Reading an antibody interface with RsfS, round by round

The starting design is an antibody Fv modelled against the ribosomal silencing factor RsfS from Actinomycetota. Its heavy chain lies across the target's strands and neighbouring helices, while its light chain meets a helix and a loop. Every structure and every change in binding described here is predicted, and none is measured.

Target: MKSQWIELALQAINDKLGEETSVVDVGDVIGITDHFVITCGRNTRQVRAIVEEIEDAIKKGTGPSPRRIEGLTDFKWVLMDYGDFVVHVFDLKEHEHYQLDKLWSDAPTEKIV

Starting design: VH: QVQLQESGPGLVKPSETLSLTCTVSGFSIGLLFWHWVRQAPGKGLEWLGVIFGNRLPSYNTPFTSRLTISVDTSKNQFSLKLSSVTAADTAVYYCARLDSIGLDHWGQGTLVTVSS VL: EIVLTQSPDFQSVTPKEKVTITCRASQSVDDYLHWYQQKPDQSPKLLIKHATTLQSGIPSRFSGSGSGTDFTLTINSLEAEDAATYYCQQSYNRQFTFGQGTKLEIK

Structure prediction before any mutation:
């Protein structure tokens, strides 16, 4: 069910001390992707570090490049579209502001400690 | 390249329902926030509502009883229905995408005239 | 509802001069304040996001400042193509609102 690349993304998030991390199963609801991986950094510098580590980890694991990345001009909310899954990396302020994980509160969600 | 295009009837009779569709290309609508904004002739911009994918729409408070925003992810479209229209609803209607920061992509706009 | 009040409503300006447009919010919107330019018969165009960040592709003569309730859009050397209506917009809450607009014309 989960893409093997999600595990590499989660390891990268952990290595860069990402917070409030969750994996949301959106496949039955959205139909265009299977999972959201949602995490945050304490500031935009850490958001950049998380995003760079995710991309590097998946590339080193011989995985795909993202189809699209949005938010690279300010690193407040970065979207990395891998097709089968999408990674959302927020700074703390934007994570609280948008509360994206709560929009999907009725979908199966795995919180990562 | 992300592109948004509004479509629908340009003329609607009073008391009927205004119905518009925004077709999105170059980006999946399930991934960000999608807005409707309107502008009466010679007037300013008025925000109508927003939807994220096919989840929780939010509407501008005066429109809550008349407005429905919905999504069709299979067609990569989202739609506006505004019931019980009057001449005051005559406006150019825009769809727009919110990225993490602002409304960065807009459709060309479509004029809807409410005329008896 | 968060009301955004722009000043002035209208300004006739000479090319090469500095233009300042203000936007005042009825309550704090932090830095969730954005500026748009709209030319006649065109869709709005995002200029400034989060009060101060210039959108990609926008000339550096445009700048934004402020936070909380008082915001300013500045055009440091006005060009003829900058004749347009300018709107501020807040996204602090999900009841998005726009300012009433400021129309700039060239003398």

Numbering runs sequentially along each chain, and binder residues are marked heavy or light. Heavy Leu31, Leu32, Phe33 and Phe52 cover a largely nonpolar target surface that includes Phe36, Trp77, Leu79 and Trp104. Around it, the binder forms salt bridges with target Glu70, Lys76, Lys93 and Asp106. This design is our first lead.

Round 1 puts tyrosine in place of heavy Phe52 and serine in place of heavy Ile101. The phenylalanine rests against target Phe36, Leu100, Leu103 and Trp104, while the isoleucine grazes target Asp74 and Tyr98. Is predicted binding better after these mutations, or not?

Result: Better, yes, and this becomes the current lead. The tyrosine keeps only target Leu103, while the serine hydrogen-bonds to target Glu94 and Tyr98, taking over a backbone bond from heavy Ser100. A small residue may suit this polar spot, but the round cannot divide the credit.

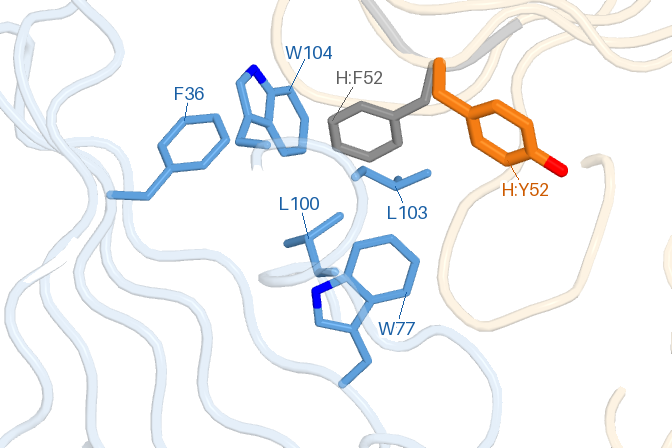
Tyrosine in place of heavy Phe52 near target Phe36, Leu103 and Trp104, with the old side chain gray, the new one orange and target residues blue. Dashes in these pictures mark polar contacts in a single prediction; a bond that most other predictions lack is treated as absent in the text.

Round 2 puts leucine in place of heavy Arg55 and phenylalanine in place of light Tyr32. The arginine pairs with target Asp106, lies against Trp104 and bonds to the Leu103 backbone. The tyrosine touches target Lys93 and His97 and hydrogen-bonds to Glu94. Could these mutations cost the binder some grip?

Result: Yes, the predicted grip loosens, and the lead stands. Both replacements still sit against the target, but the salt bridge and both hydrogen bonds disappear. Nonpolar contact probably cannot make up for them.

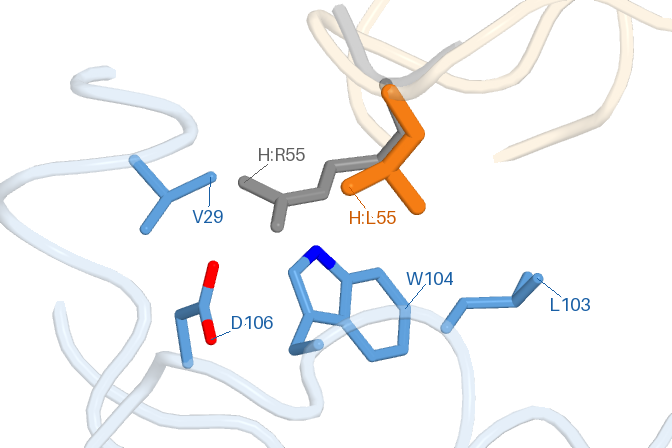
Leucine in place of heavy Arg55, with target Leu103, Trp104 and Asp106.

Round 3 puts proline in place of heavy Ser101, which hydrogen-bonds to target Glu94 and Tyr98. Should this mutation go forward into affinity maturation?

Result: Optional; predicted binding seems about the same, and serine stays. Proline only brushes target Tyr98, so the serine's bonds may be worth little, or a stiffer loop may offset their loss.

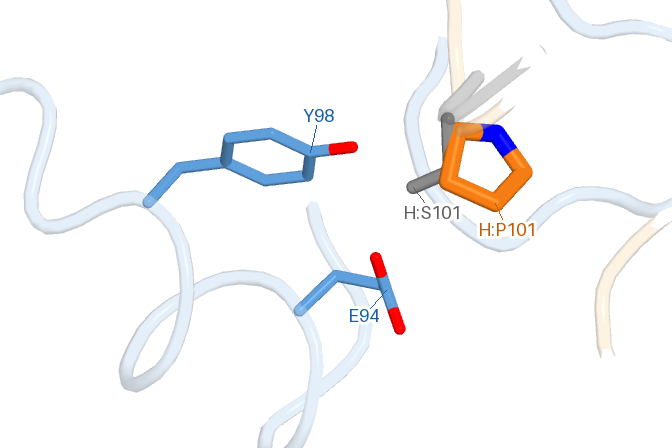
Proline in place of heavy Ser101, with target Glu94 and Tyr98.

Round 4 puts isoleucine in place of heavy Ser28, which just reaches target Ile32, and leucine in place of light Tyr32, which meets target Lys93, Glu94 and His97. Is predicted binding up, down or flat?

Result: Far down, and neither mutation is kept. The variant cannot be placed reliably on the target, so there are no contacts to explain the drop.

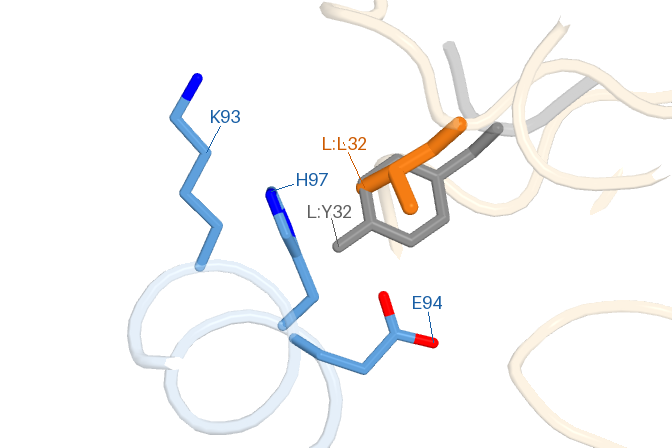
Leucine in place of light Tyr32, with target Lys93, Glu94 and His97.

Round 5 puts tyrosine in place of heavy Arg97, the salt-bridge partner of target Glu70. Is modelled binding better afterward, or not?

Result: Not. It's worse, so arginine remains. Tyrosine hardly reaches target Glu70, and heavy Arg55 loses its bond to the target backbone. The positive charge probably matters because heavy Asp99 and Asp104 also sit near that glutamate.

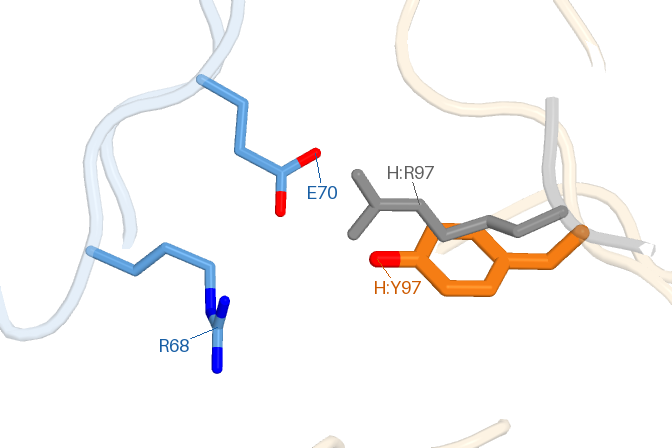
Tyrosine in place of heavy Arg97, with target Arg68 and Glu70.

Round 6 puts phenylalanine in place of heavy Asp99, whose negative charge lies close to target Glu70. Could this weaken the binder's hold?

Result: No, the predicted hold tightens greatly, and this is now the current lead. The ring settles against target Glu70, Gly71, Trp77 and Leu79. Heavy Tyr52 gains a hydrogen bond to target Trp104, while light Lys49 loses one to target Thr73. The mutation likely does two jobs, relieving charge repulsion and covering nonpolar surface.

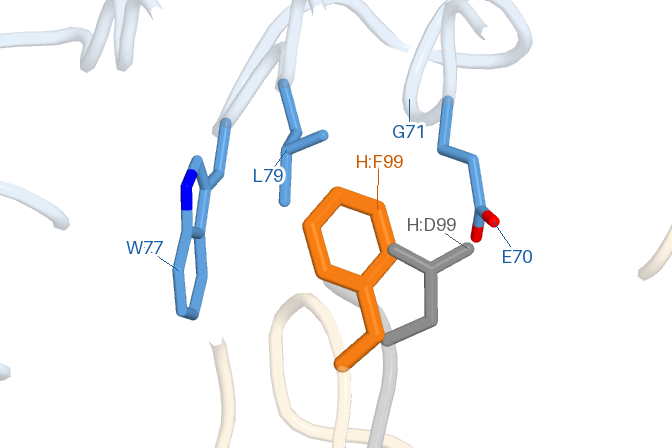
Phenylalanine in place of heavy Asp99, with target Glu70, Gly71, Trp77 and Leu79.

Round 7 puts isoleucine back in place of heavy Ser101, still bonded to target Glu94 and Tyr98. Does this mutation belong in the maturing antibody?

Result: No; it seems to undermine predicted binding severely, so serine stays. Isoleucine leans on target His97 and Tyr98 and keeps the backbone bond, but the side-chain bonds go, as do several contacts elsewhere. Since proline is tolerated without those bonds, isoleucine's branched bulk is the likelier problem.

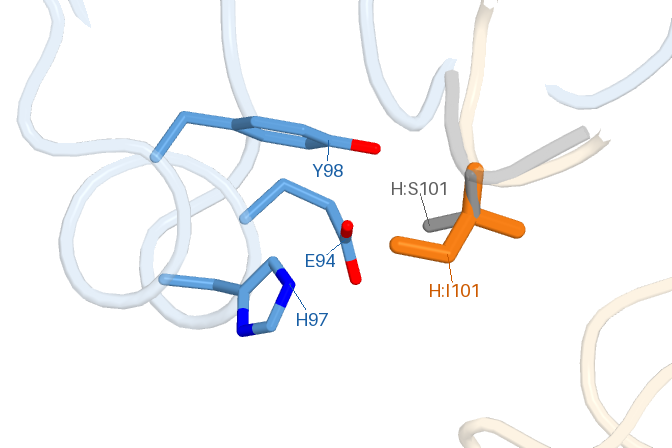
Isoleucine in place of heavy Ser101, with target Glu94, His97 and Tyr98.

Round 8 puts arginine in place of both heavy Leu31, which nestles against target Phe36 and Val86, and heavy Ser101, the partner of target Glu94 and Tyr98. Up, down or flat: where does computed binding go?

Result: Sharply down, leaving the lead unchanged. No dependable bound structure emerges. A long, charged side chain plausibly fits neither a nonpolar patch nor a site that favors small residues, but either mutation could be responsible.

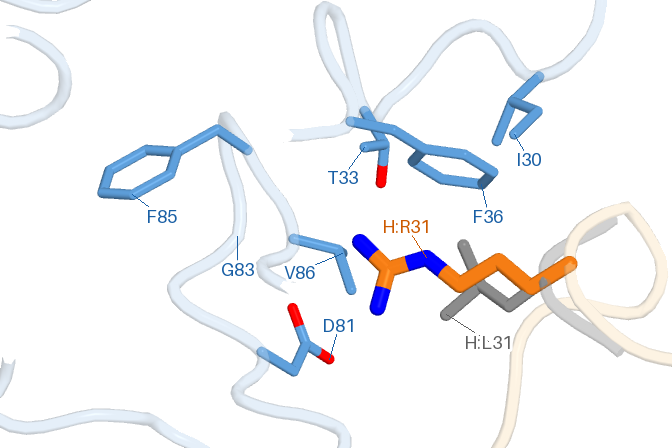
Arginine in place of heavy Leu31, laid onto the earlier design's pose, with target Phe36, Asp81 and Val86.

Round 9 puts tyrosine in place of heavy Phe99 and asparagine in place of light Thr53. The phenylalanine covers target Glu70, Gly71, Trp77 and Leu79, and the threonine touches target Asp74. Is predicted binding better, or not?

Result: Not. It's far worse, and both are dropped. Tyrosine keeps the ring contacts and adds hydrogen bonds to the backbone of target Glu70 and Trp77, while asparagine only skims target Asp74 and Lys76. Taking a hydroxyl out of water may cost more than its new bonds repay, though the light mutation could also be to blame.

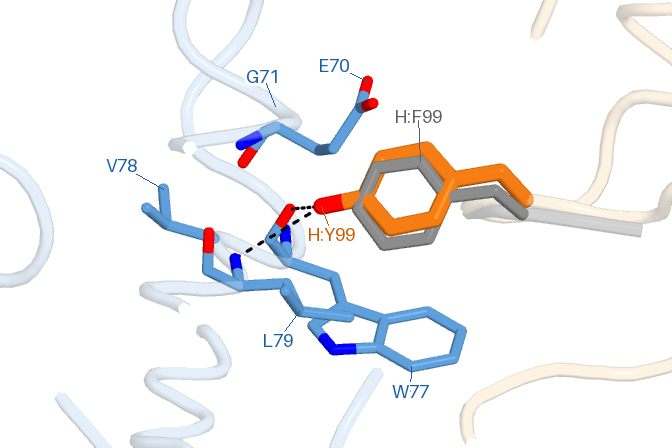
Tyrosine in place of heavy Phe99, with target Glu70, Gly71, Trp77 and Leu79.

Round 10 puts leucine in place of heavy Phe27, which lies against target Arg68, and phenylalanine in place of heavy Leu98, which touches target Tyr98. Could the pair cost some grip?

Result: Yes, the modelled grip loosens, and the lead holds. The new leucine scarcely reaches target Arg68 and Asp81, the new ring still meets target Tyr98, and light Thr53 leaves target Asp74. Thinner packing may explain the loss, though neither mutation is tested alone.

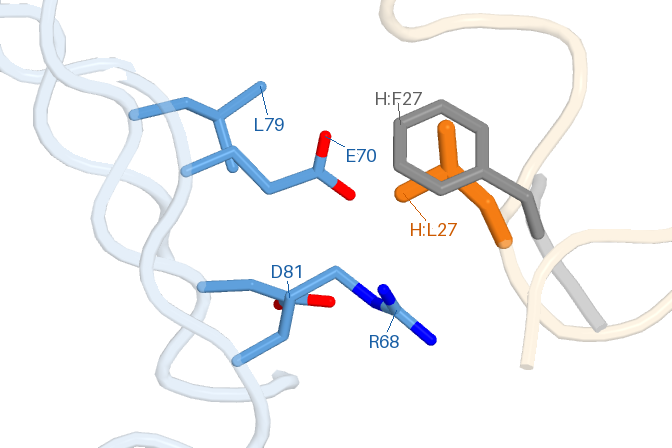
Leucine in place of heavy Phe27, with target Arg68, Glu70 and Asp81.

Round 11 puts histidine in place of light Ser91, whose backbone hydrogen-bonds to target His97. Should affinity maturation take it up?

Result: Optional; predicted binding seems unaffected, and the lead keeps serine. The bond survives, as a backbone bond can when the side chain changes, and added contact with target Tyr98 brings no evident benefit.

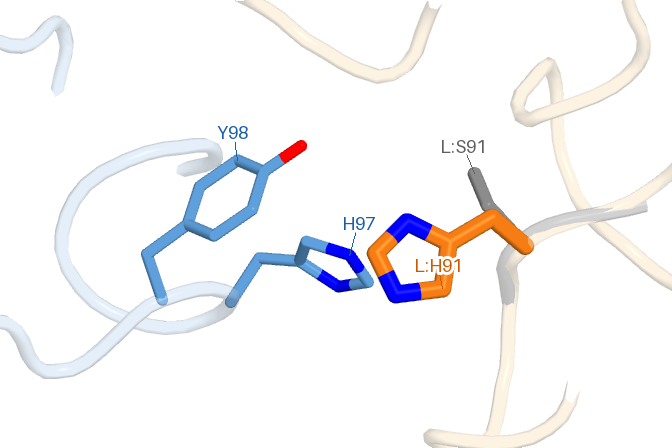
Histidine in place of light Ser91, with target His97 and Tyr98.

Round 12 puts isoleucine in place of heavy Tyr52 and glutamine in place of heavy Phe99. In the current lead, the tyrosine meets target Leu100, Leu103 and Trp104, hydrogen-bonding to the last, and the phenylalanine spans target Glu70, Gly71, Trp77 and Leu79. Does predicted binding rise, fall or stay flat?

Result: It falls steeply, so both rings stay. Isoleucine retains only target Leu103, while glutamine touches target Glu70 and bonds to the Trp77 backbone. Lost nonpolar coverage is the likely cause, with each site's share unknown.

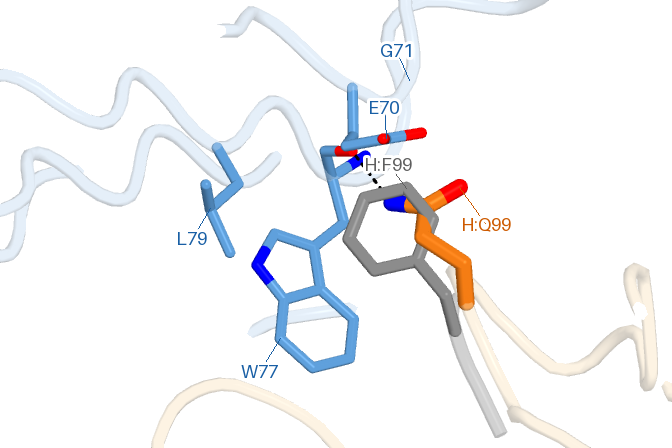
Glutamine in place of heavy Phe99, with target Glu70, Gly71, Trp77 and Leu79.

Round 13 puts arginine in place of heavy Ser100, which sits against target Trp77. Is binding expected to be better, or not?

Result: Not. It's much worse, and serine remains. Arginine touches target Gly71 and Trp77, hydrogen-bonds to Thr73 and forms a salt bridge with Asp74. However, heavy Tyr52 loses target Leu100 and Trp104. Making room for the long side chain may disturb another part of the interface.

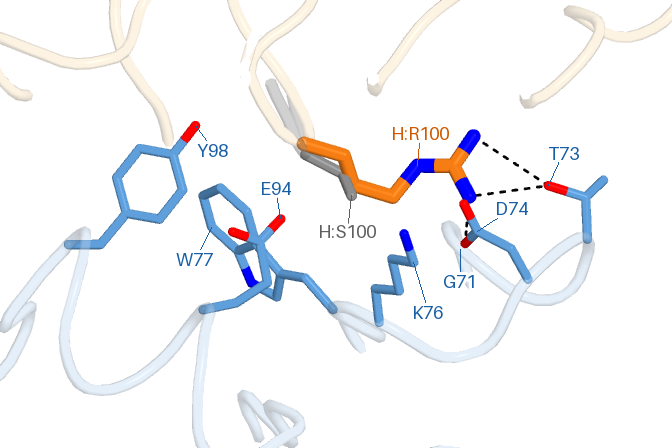
Arginine in place of heavy Ser100, with target Gly71, Thr73, Asp74 and Trp77.

Round 14 puts methionine in place of heavy Arg55, which engages target Trp104, Asp106 and the Leu103 backbone. Could the binder lose some of its hold?

Result: Yes, the predicted hold slackens, and arginine stays. Methionine touches only target Leu103, and heavy Tyr52 loses its bond to target Trp104. Together with round 2, this suggests that the site needs arginine's charge and hydrogen bonding.

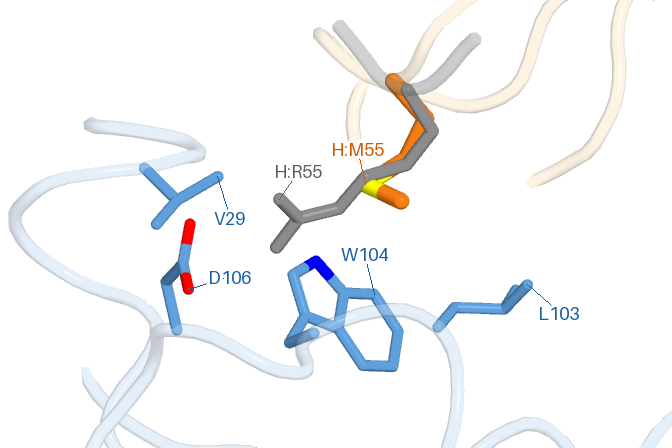
Methionine in place of heavy Arg55, with target Leu103, Trp104 and Asp106.

Round 15 puts aspartate in place of heavy Gly26, whose backbone hydrogen-bonds to target Arg68. Is this mutation worth carrying forward?

Result: Optional; computed binding seems much the same, and glycine is retained. The backbone bond persists, but no salt bridge forms. Merely placing an opposite charge nearby appears to add little.

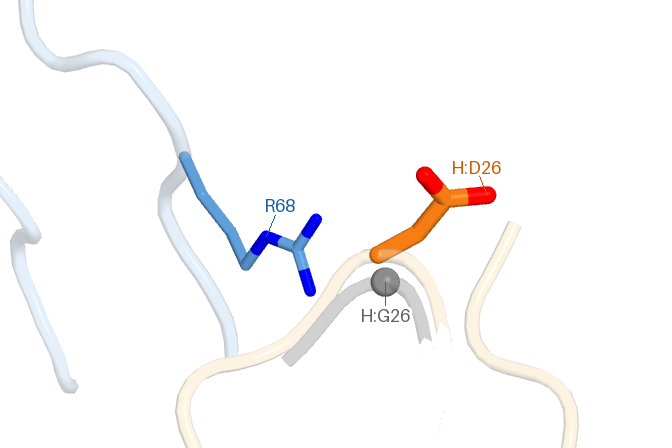
Aspartate in place of heavy Gly26, with target Arg68.

Round 16 puts valine in place of heavy Leu32, which rests on target Trp77 and Leu79. Up, down or flat for predicted binding?

Result: Flat, and the lead keeps leucine. The shorter valine loses target Leu79 but holds Trp77. That may suffice because heavy Phe99 also covers both.

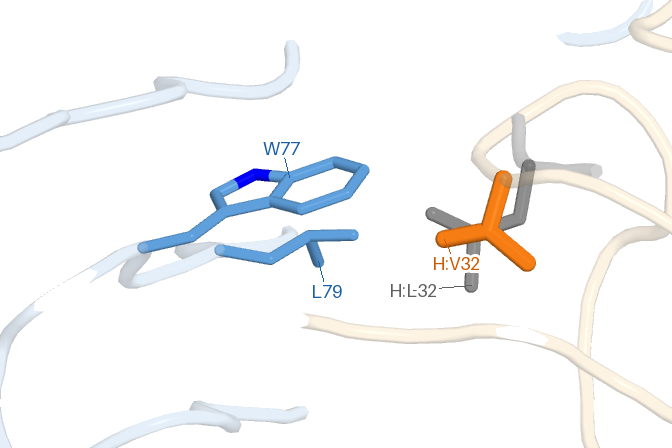
Valine in place of heavy Leu32, with target Trp77 and Leu79.

Round 17 puts glutamate in place of heavy Leu98, which lies against target Tyr98. Is predicted binding better after this mutation, or not?

Result: Better, yes, and it becomes the current lead. Glutamate keeps the contact and adds a hydrogen bond to target Tyr98, while heavy Ser101 gives up its side-chain bond to that residue. Heavy Phe27, Leu31 and Asn54 gain contacts with target Glu70, Ile32 and Val29, respectively. A carboxylate may be the better partner for the tyrosine's hydroxyl.

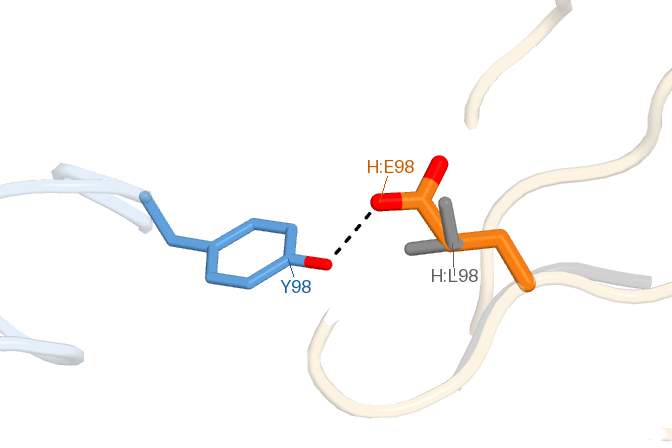
Glutamate in place of heavy Leu98, with target Tyr98.

The best design overall is this last lead, which differs from the start by heavy Tyr52, Glu98, Phe99 and Ser101. It is predicted to bind far better than the start, and its interface is modelled with confidence.

Final design: VH: QVQLQESGPGLVKPSETLSLTCTVSGFSIGLLFWHWVRQAPGKGLEWLGVIYGNRLPSYNTPFTSRLTISVDTSKNQFSLKLSSVTAADTAVYYCAREFSSGLDHWGQGTLVTVSS VL: EIVLTQSPDFQSVTPKEKVTITCRASQSVDDYLHWYQQKPDQSPKLLIKHATTLQSGIPSRFSGSGSGTDFTLTINSLEAEDAATYYCQQSYNRQFTFGQGTKLEIK

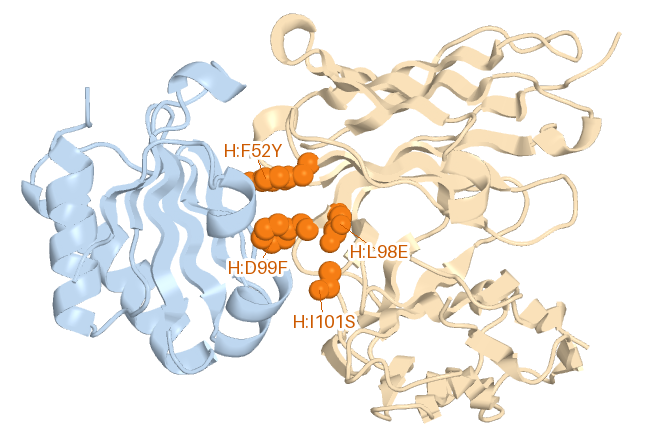
The whole final complex, with the target pale blue, the binder pale orange and side chains that differ from the start as orange spheres.

What, then, does RsfS want from a binder? The predictions favor a nonpolar center, above all phenylalanine at heavy 99 against target Trp77 and Leu79. Heavy Leu31, Phe33 and Tyr52 extend that surface, though their separate contributions are untested. Around it they favor matched polar partners: arginine at heavy 55 and 97 for target Asp106 and Glu70, and glutamate at heavy 98 for target Tyr98. Heavy 100 and 101 do best with small side chains. The rings at heavy 27 and light 32 look worth keeping, on the evidence of paired mutations only, while heavy 26, heavy 32 and light 91 each tolerate the replacement tried.

The predictions argue against an acid at heavy 99, uncharged replacements for the two arginines, and bulk at heavy 100 or 101. They also favor judging the interface as a whole, since a side chain can gain bonds of its own while the design loses more elsewhere.